# Editing a nanobody against a DUF4242 protein

The target is a DUF4242 domain-containing protein from Actinomadura.

Target sequence: MPRYLVQRNFADGLFIPVDADGAKACLDVVEENAKHGVTWVHSYVSPDKSVSYCIYDGPSPAAIREAAQAANLPADQITEVSVLDPYFYH

Starting nanobody (the binder), numbered sequentially along the chain: EVQLVESGGGQVETGGSLRLSCQASGSIFNLILMAWFRQRPGKEREFVATIYLGSGTATYGSSVKGRFTISRDNAKSTVYLQMNSLKPEDTAVYYCYAKSIARASWGQGTQVTVSS

Here is the predicted structure of the unmutated complex.
């Protein structure tokens, strides 16, 4: 499964509270992504919440964009990537 | 996009009550909270109350705490603001606000006028 880095820009700020409300919102996005064959791996978020860098596994950039539209999330740049992990060198 | 439509504004005497409603429609997927703000004549928009749509946890601005209650009806995608013990200083345009993971939305506002 190809892996993608998705840059998302948030003019209104990314909001996912660390509580049951945020957990439900994340679960709903995961369920929506699954309809498009897209799997969320993890994300990095800027301190001011204006940008995220999300790692996804999915069949194509088009699938990533469709999943983002359905989840009402931006997908400003999508780049195919591979993993480099220090553990691979132990 | 999310569309927010406020209703329930009007004129009421000091000490009276009004109930505002705000219905959300459109892309309401991932809405996390809704809130009320108000803008008094000549003032900046100020926070009134917020409610988390999942948990129902509510918070209030200091000037309205104990007099106003925010509530939700998730089946109708609607939040309410019950305003009791109204004062002339509560006269304002009241705005509904909604925040999803990614986006914030504002209603067009409803006028509340509290006469002496």

Every structure and outcome here comes from computation, and none from laboratory measurement.

## K99Y

Q: What does K99Y in the binder's CDR3 do?

A: It is predicted to weaken binding greatly. K99 hydrogen-bonds to the backbone of target G13 and lies against target F15. With tyrosine, no reliable complex emerges, perhaps because a rigid ring cannot reach that backbone as a flexible, positive side chain can.

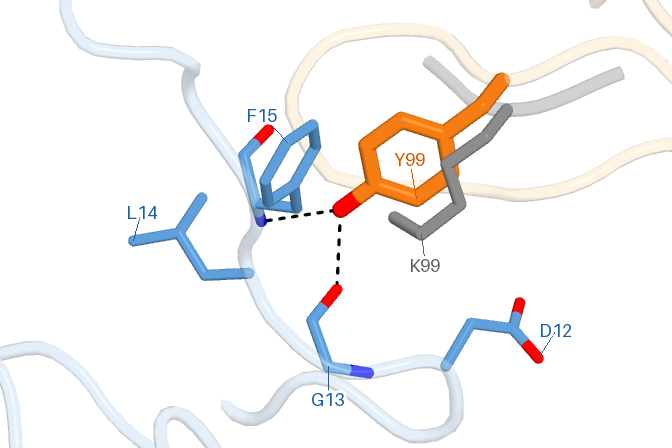
K99Y beside target D12, G13 and F15, with the old side chain gray, the new one orange and target residues blue. Dashes in these pictures mark polar contacts in a single prediction; some don't hold up in repeat predictions, and the text doesn't count them.

## A102G and R103S

Q: How does CDR3 fare with A102G and R103S?

A: Predicted affinity decreases. Glycine gives up alanine's packing on target F10, and serine loses arginine's hydrogen bonds to the side chain and backbone of target N72. Either loss could be responsible, and small gains elsewhere do not compensate.

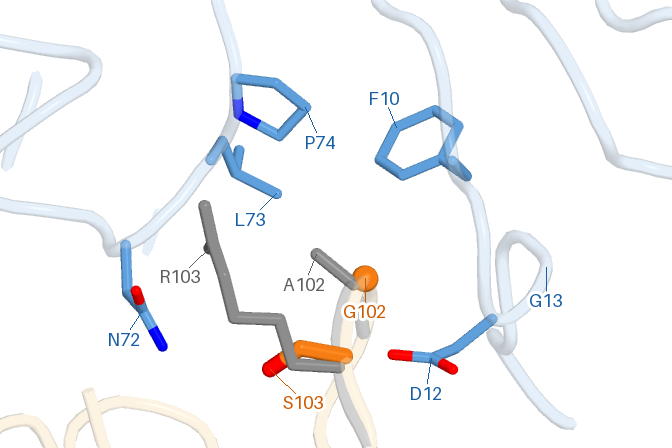
A102G and R103S near target F10, D12 and N72.

## F29L, L33R and Y52R

Q: What follows from F29L and L33R in CDR1, with Y52R in CDR2?

A: Predicted affinity is about unchanged, so the starting design remains the running best. Binder R52 trades packing on target F15 for contact with P17 and salt bridges to D19 and D21. Meanwhile, binder L29 loses target V29, and R33 only grazes F15. The charge pairing may offset the lost hydrophobic contact.

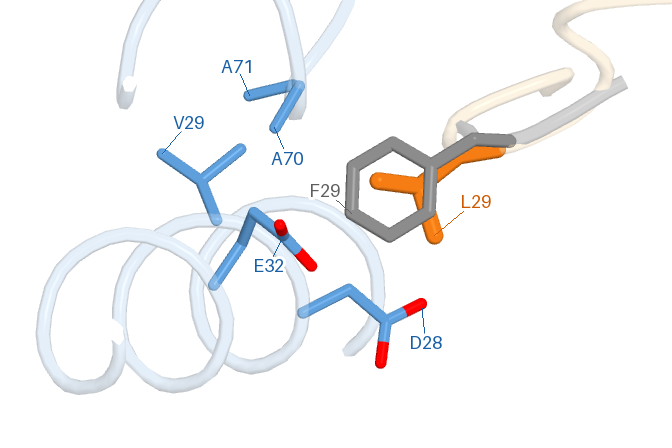
F29L near target D28, V29 and A71.

## L33V, A102Y and R103K

Q: What happens when L33V joins A102Y and R103K?

A: The candidate underperforms badly in silico, with no dependable binding position. The original residues contact target F15, F10 and N72, respectively. Valine and lysine have less reach, and tyrosine may crowd alanine's site, but their effects cannot be separated.

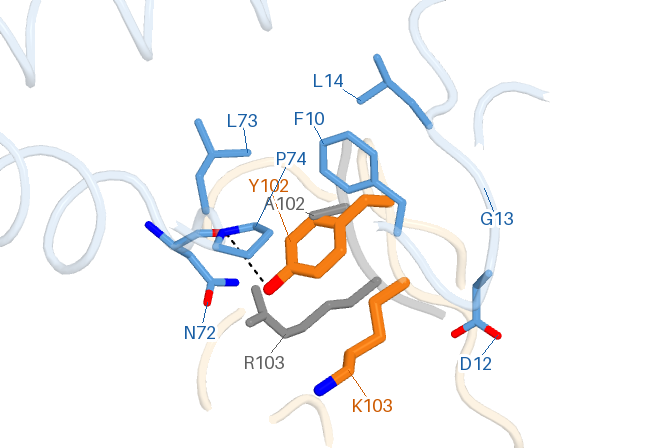
A102Y and R103K near target F10, D12 and N72.

## F29L, G54D and R103L

Q: What about F29L, G54D and R103L, one in each CDR?

A: Predicted affinity is lower. Binder L29 keeps target A71 but loses D28 and V29, and L103 cannot hydrogen-bond to target N72 as arginine does. Binder D54 retains the backbone hydrogen bond to target D21 and adds packing there and on K24, but brings negative charges together.

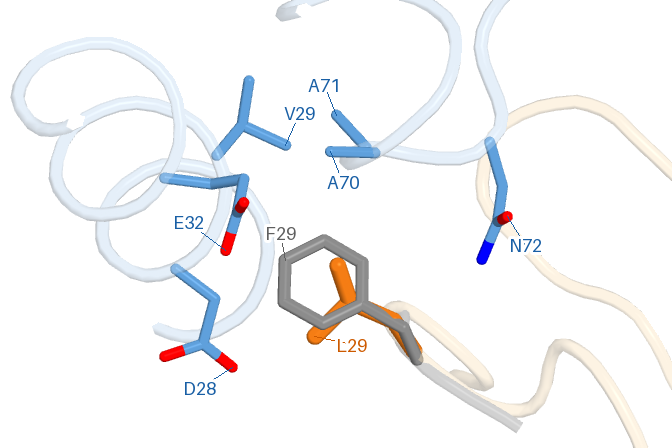
F29L beside target D28, V29 and A71.

## F29N, L33M and I101F

Q: How do F29N, L33M and I101F affect the binder?

A: Predicted affinity falls sharply, and the complex becomes uncertain. Binder F29 originally covers target D28, V29 and A71, while L33 meets F15. Binder I101 pairs its backbone with target F15 and nestles among I16, A25 and L73. Polar asparagine or bulky phenylalanine may suit these largely hydrophobic sites poorly, though no edit is isolated.

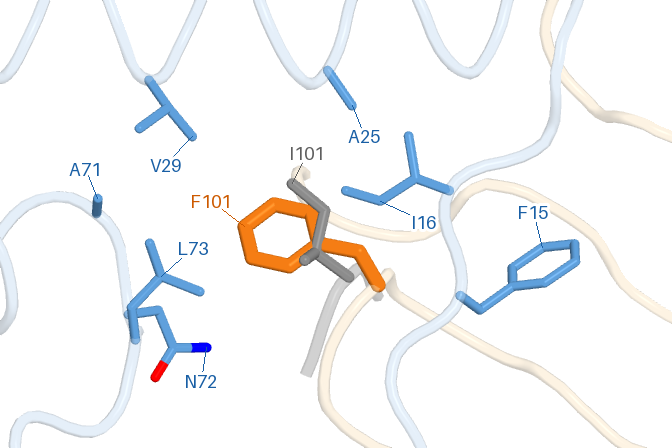
I101F among target F15, I16, A25 and L73.

## N30T, I32Y and Y52E

Q: What is the effect of N30T, I32Y and Y52E?

A: Together they are predicted to weaken binding severely, leaving no trustworthy arrangement. Binder N30 only brushes the target, but I32 rests on target F15, P17 and A25, and Y52 on F15 and D21. Tyrosine could be too large at 32, and glutamate at 52 could repel D21.

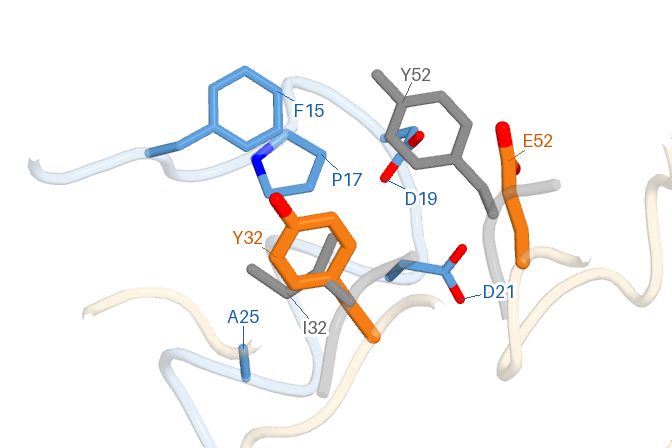
I32Y and Y52E near target F15, P17, D21 and A25.

## Y52N, S55N and R103K

Q: What comes of Y52N, S55N and R103K?

A: Predicted affinity is far lower, with no clear placement of the binder. The edits remove the ring against target F15 and D21, the serine that hydrogen-bonds to D21, and the arginine that hydrogen-bonds to N72. The replacements are polar too, but may lack the necessary geometry.

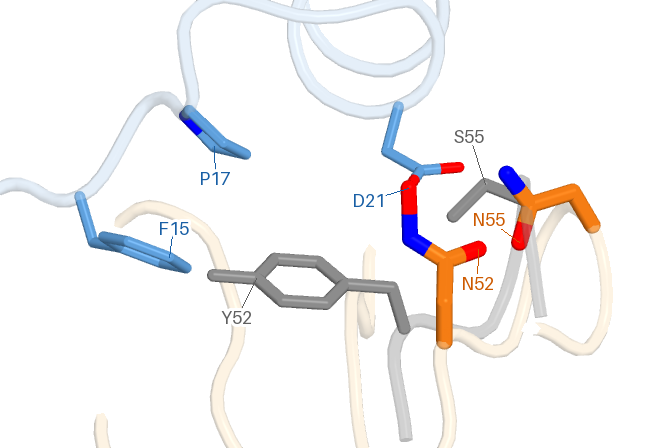
Y52N and S55N beside target F15, P17 and D21.

## K99R and A104G

Q: How does the binder respond to K99R and A104G in CDR3?

A: Predicted affinity increases, and this candidate becomes the running best. R99 keeps lysine's contacts with target G13 and F15, while also packing on D12 and hydrogen-bonding to its backbone. Binder G104 loses packing on D12 but retains its backbone hydrogen bond. Arginine's broad hydrogen-bonding tip plausibly suits this target loop, though glycine may contribute.

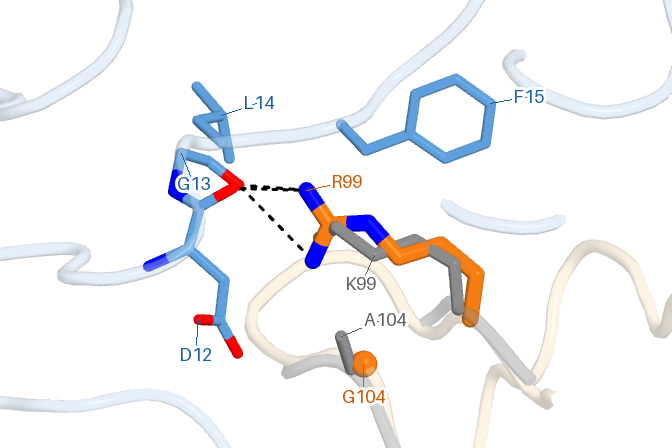
K99R and A104G beside target D12, G13 and F15.

## S55R and I101D

Q: What do S55R and I101D do to the running best?

A: They are predicted to weaken binding drastically, and no credible complex forms. Arginine replaces the serine that hydrogen-bonds to target D21, while aspartate replaces the isoleucine among target I16, A25 and L73. Burying a charge there is probably costly, but S55R may share the blame.

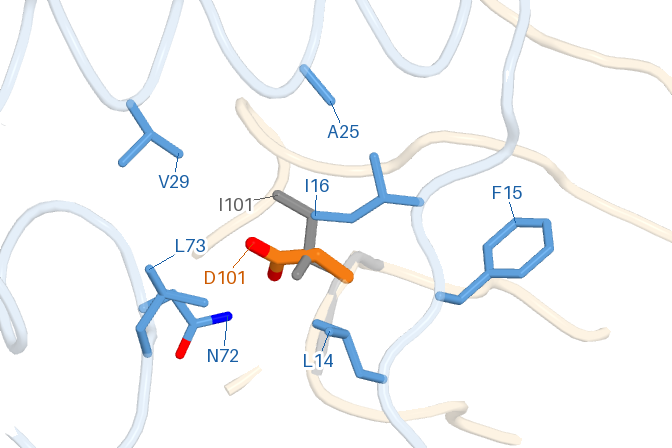
I101D near target I16, A25 and L73, with the variant laid onto the earlier design's pose.

## I32E

Q: What does I32E in CDR1 do alone?

A: Predicted affinity drops steeply. The binder's new glutamate still meets target F15 but loses isoleucine's packing on P17 and A25. Binder I101 also loses A25, and binder G54 loses its hydrogen bond to target D21. A charge on this nonpolar patch appears to unsettle the neighbouring loops.

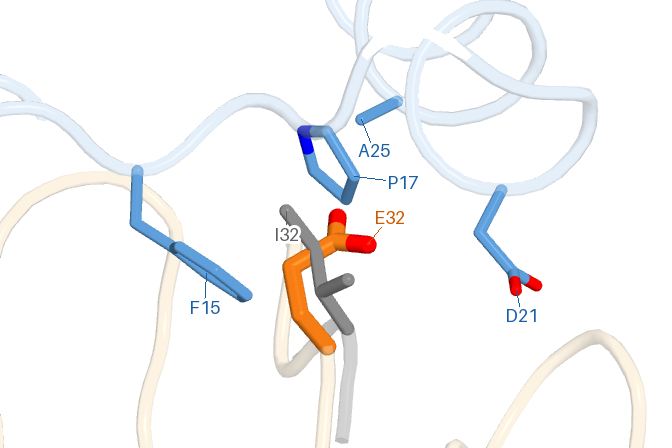
I32E near target F15, P17, D21 and A25.

## G54F

Q: What happens with G54F in CDR2?

A: It is predicted to strengthen binding and joins the running best. The backbone hydrogen bond to target D21 remains, and the new ring lies against target A20, D21 and K24. It likely helps by covering helix surface that glycine leaves bare.

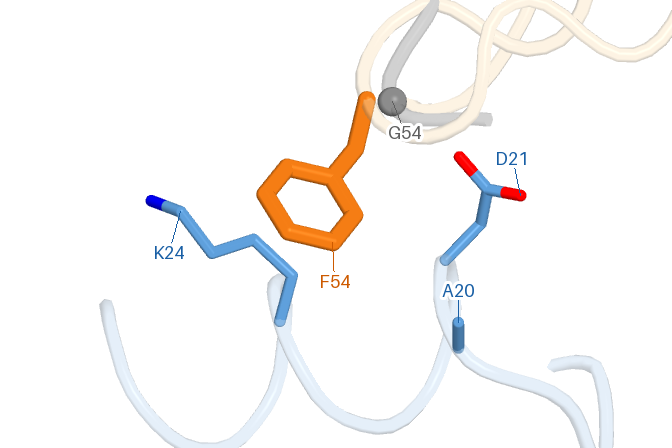
G54F against target A20, D21 and K24.

## I101M

Q: How does I101M compare with the running best?

A: Predicted affinity holds roughly steady, and the edit is not kept at this point. Methionine preserves the backbone pairing with target F15 and the packing on I16, A25 and L73, while extending to C26 and V29. The site accepts a longer, flexible hydrophobe, but the extra contact brings no clear benefit.

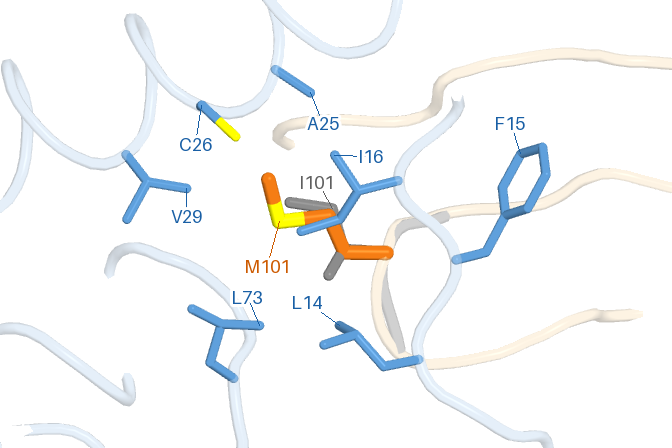
I101M among target I16, A25, C26, V29 and L73.

## Y52N, F54L and I101D

Q: What results from Y52N, F54L and I101D?

A: The candidate underperforms heavily in silico and has no convincing bound arrangement. The binder loses the aromatic rings beside target D21 and gains a charge where I101 meets target I16, A25 and L73. Both candidates with I101D fare very poorly, consistent with a need for hydrophobicity, though neither isolates it.

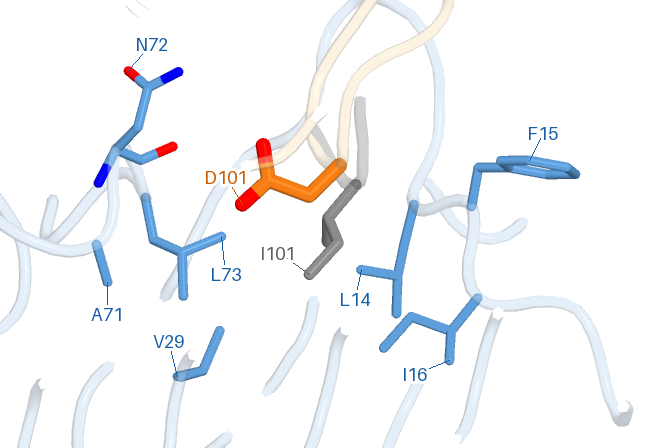
I101D near target F15, I16 and L73, with the variant laid onto the earlier design's pose.

## N30S, T57R and I101M

Q: What if I101M comes with N30S in CDR1 and T57R in CDR2?

A: Predicted affinity is higher, and all three edits enter the running best. Binder N30, by now hydrogen-bonded to the backbone of target A71, gives way to a serine that hydrogen-bonds to and packs on target D28. Binder R57 forms a salt bridge with target D19, where threonine has no steady contact. M101 again reaches target C26 and V29. Since I101M alone changes little, the gain probably involves one or both of the other edits.

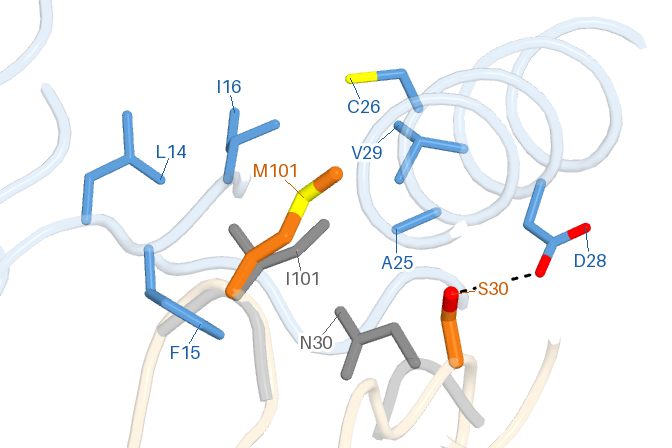
I101M and N30S near target I16, C26, D28, V29 and L73.

## F54A, M101I and R103G

Q: How do F54A, M101I and R103G fare?

A: Predicted affinity decreases. Binder A54 still contacts target D21 and K24 but misses A20, I101 withdraws from target C26 and V29, and G103 loses the hydrogen bonds to target N72. Isoleucine and methionine perform similarly in the earlier comparison, making the other edits likelier causes.

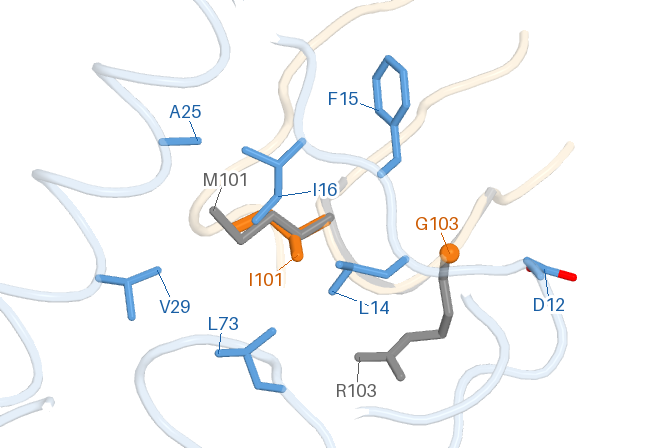
M101I and R103G near target D12, I16, V29 and L73.

## S27D and I32T

Q: What do S27D and I32T do in CDR1?

A: They are predicted to weaken binding. Binder D27 loses the backbone hydrogen bond that S27 now makes to target N72. The smaller, more polar T32 keeps target F15 and P17 but not A25. Binder F29 also loses target D28, V29 and E32, suggesting that the loop shifts, although binder S30 gains a hydrogen bond to N72.

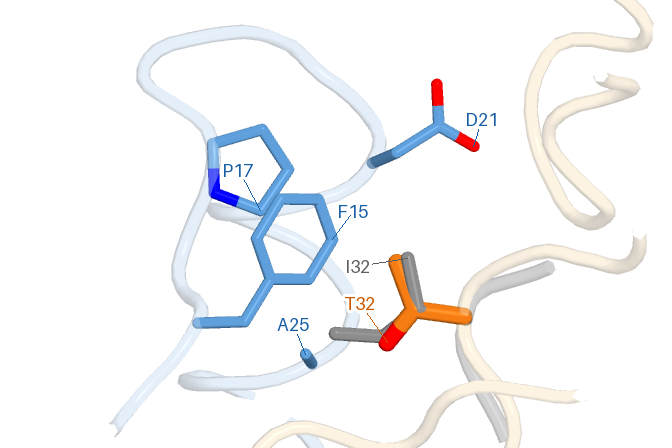
I32T beside target F15, P17 and A25.

## F54D, S100G and R103S

Q: What is the outcome of F54D, S100G and R103S?

A: The candidate underperforms in silico. Binder D54 retains packing only on target K24, loses the backbone hydrogen bond to D21 and sits near its negative charge. Binder S103 forfeits the bonds to target N72, while position 100 makes little contact either way. A new salt bridge from binder R57 to target D21 does not make up the difference.

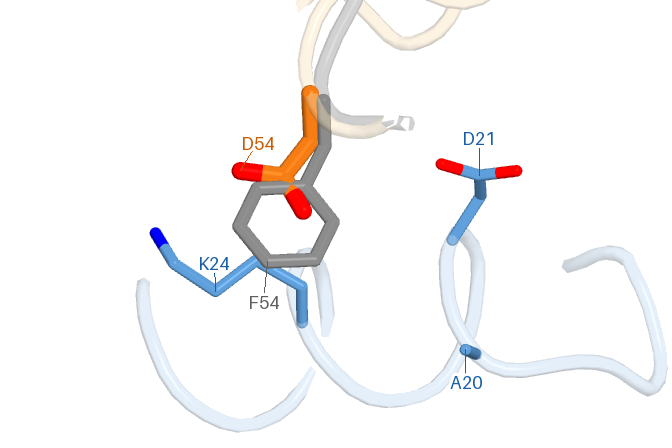
F54D beside target A20, D21 and K24.

## S30F, F54P and S100R

Q: What happens with S30F, F54P and S100R?

A: Predicted affinity is lower. Binder F30 trades the hydrogen bond to target D28 for broader packing, including V29, E32 and A71. It seems to displace binder F29, which loses target D28, V29 and E32. Proline at 54 has no backbone NH to donate to target D21 and also misses A20. Binder R100 gains packing on target N72 and R57 a salt bridge to D21, apparently too little to compensate.

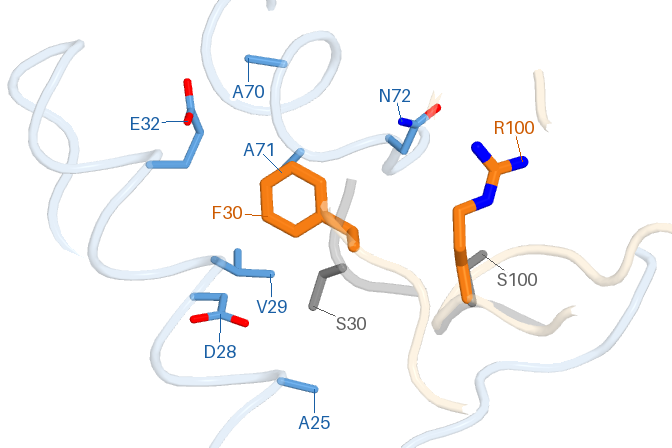
S30F and S100R near target D28, V29, E32, A71 and N72.

## What this target wants from a binder

The best design overall carries N30S, G54F, T57R, K99R, I101M and A104G. Its predicted affinity is far higher than the starting design's, and its interface is modelled with confidence.

Final sequence: EVQLVESGGGQVETGGSLRLSCQASGSIFSLILMAWFRQRPGKEREFVATIYLFSGRATYGSSVKGRFTISRDNAKSTVYLQMNSLKPEDTAVYYCYARSMARGSWGQGTQVTVSS

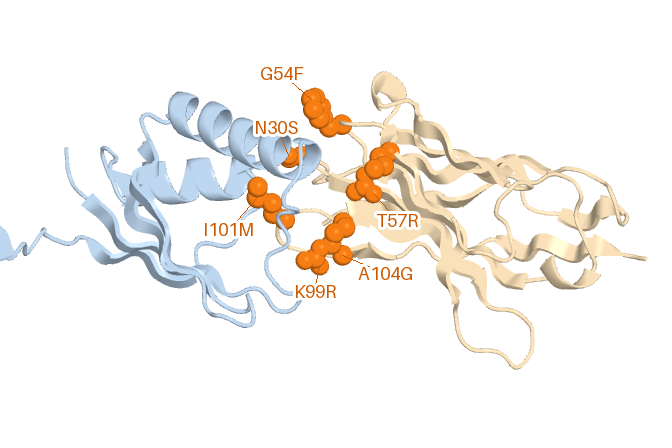
The final complex, with the target pale blue, the binder pale orange and side chains that differ from the start as orange spheres.

The predictions favor a hydrophobic centre. Binder I32 and L33 meet target F15, and isoleucine or methionine at 101 fits among target I16, A25 and L73 while pairing backbones with F15. On either side, phenylalanines cover helical surface: binder F29 near target V29 and A71, and binder F54 over target A20, D21 and K24.

Around that centre, they favor hydrogen-bond donors and well-placed positive charges. Binder R99 engages the backbone of target D12 and G13, R57 pairs with target D19, and S30 and S55 bond to target D28 and D21, respectively. Small A102 rests on target F10, and R103 holds target N72. Every candidate replacing R103 has lower predicted affinity, though always alongside other edits.

The clearest things to avoid are tyrosine at binder position 99 and glutamate at 32, each strongly disfavored alone. Combined edits also argue against aspartate at 101, acidic side chains facing target D21, proline at 54, and bulk at 30 that competes with binder F29.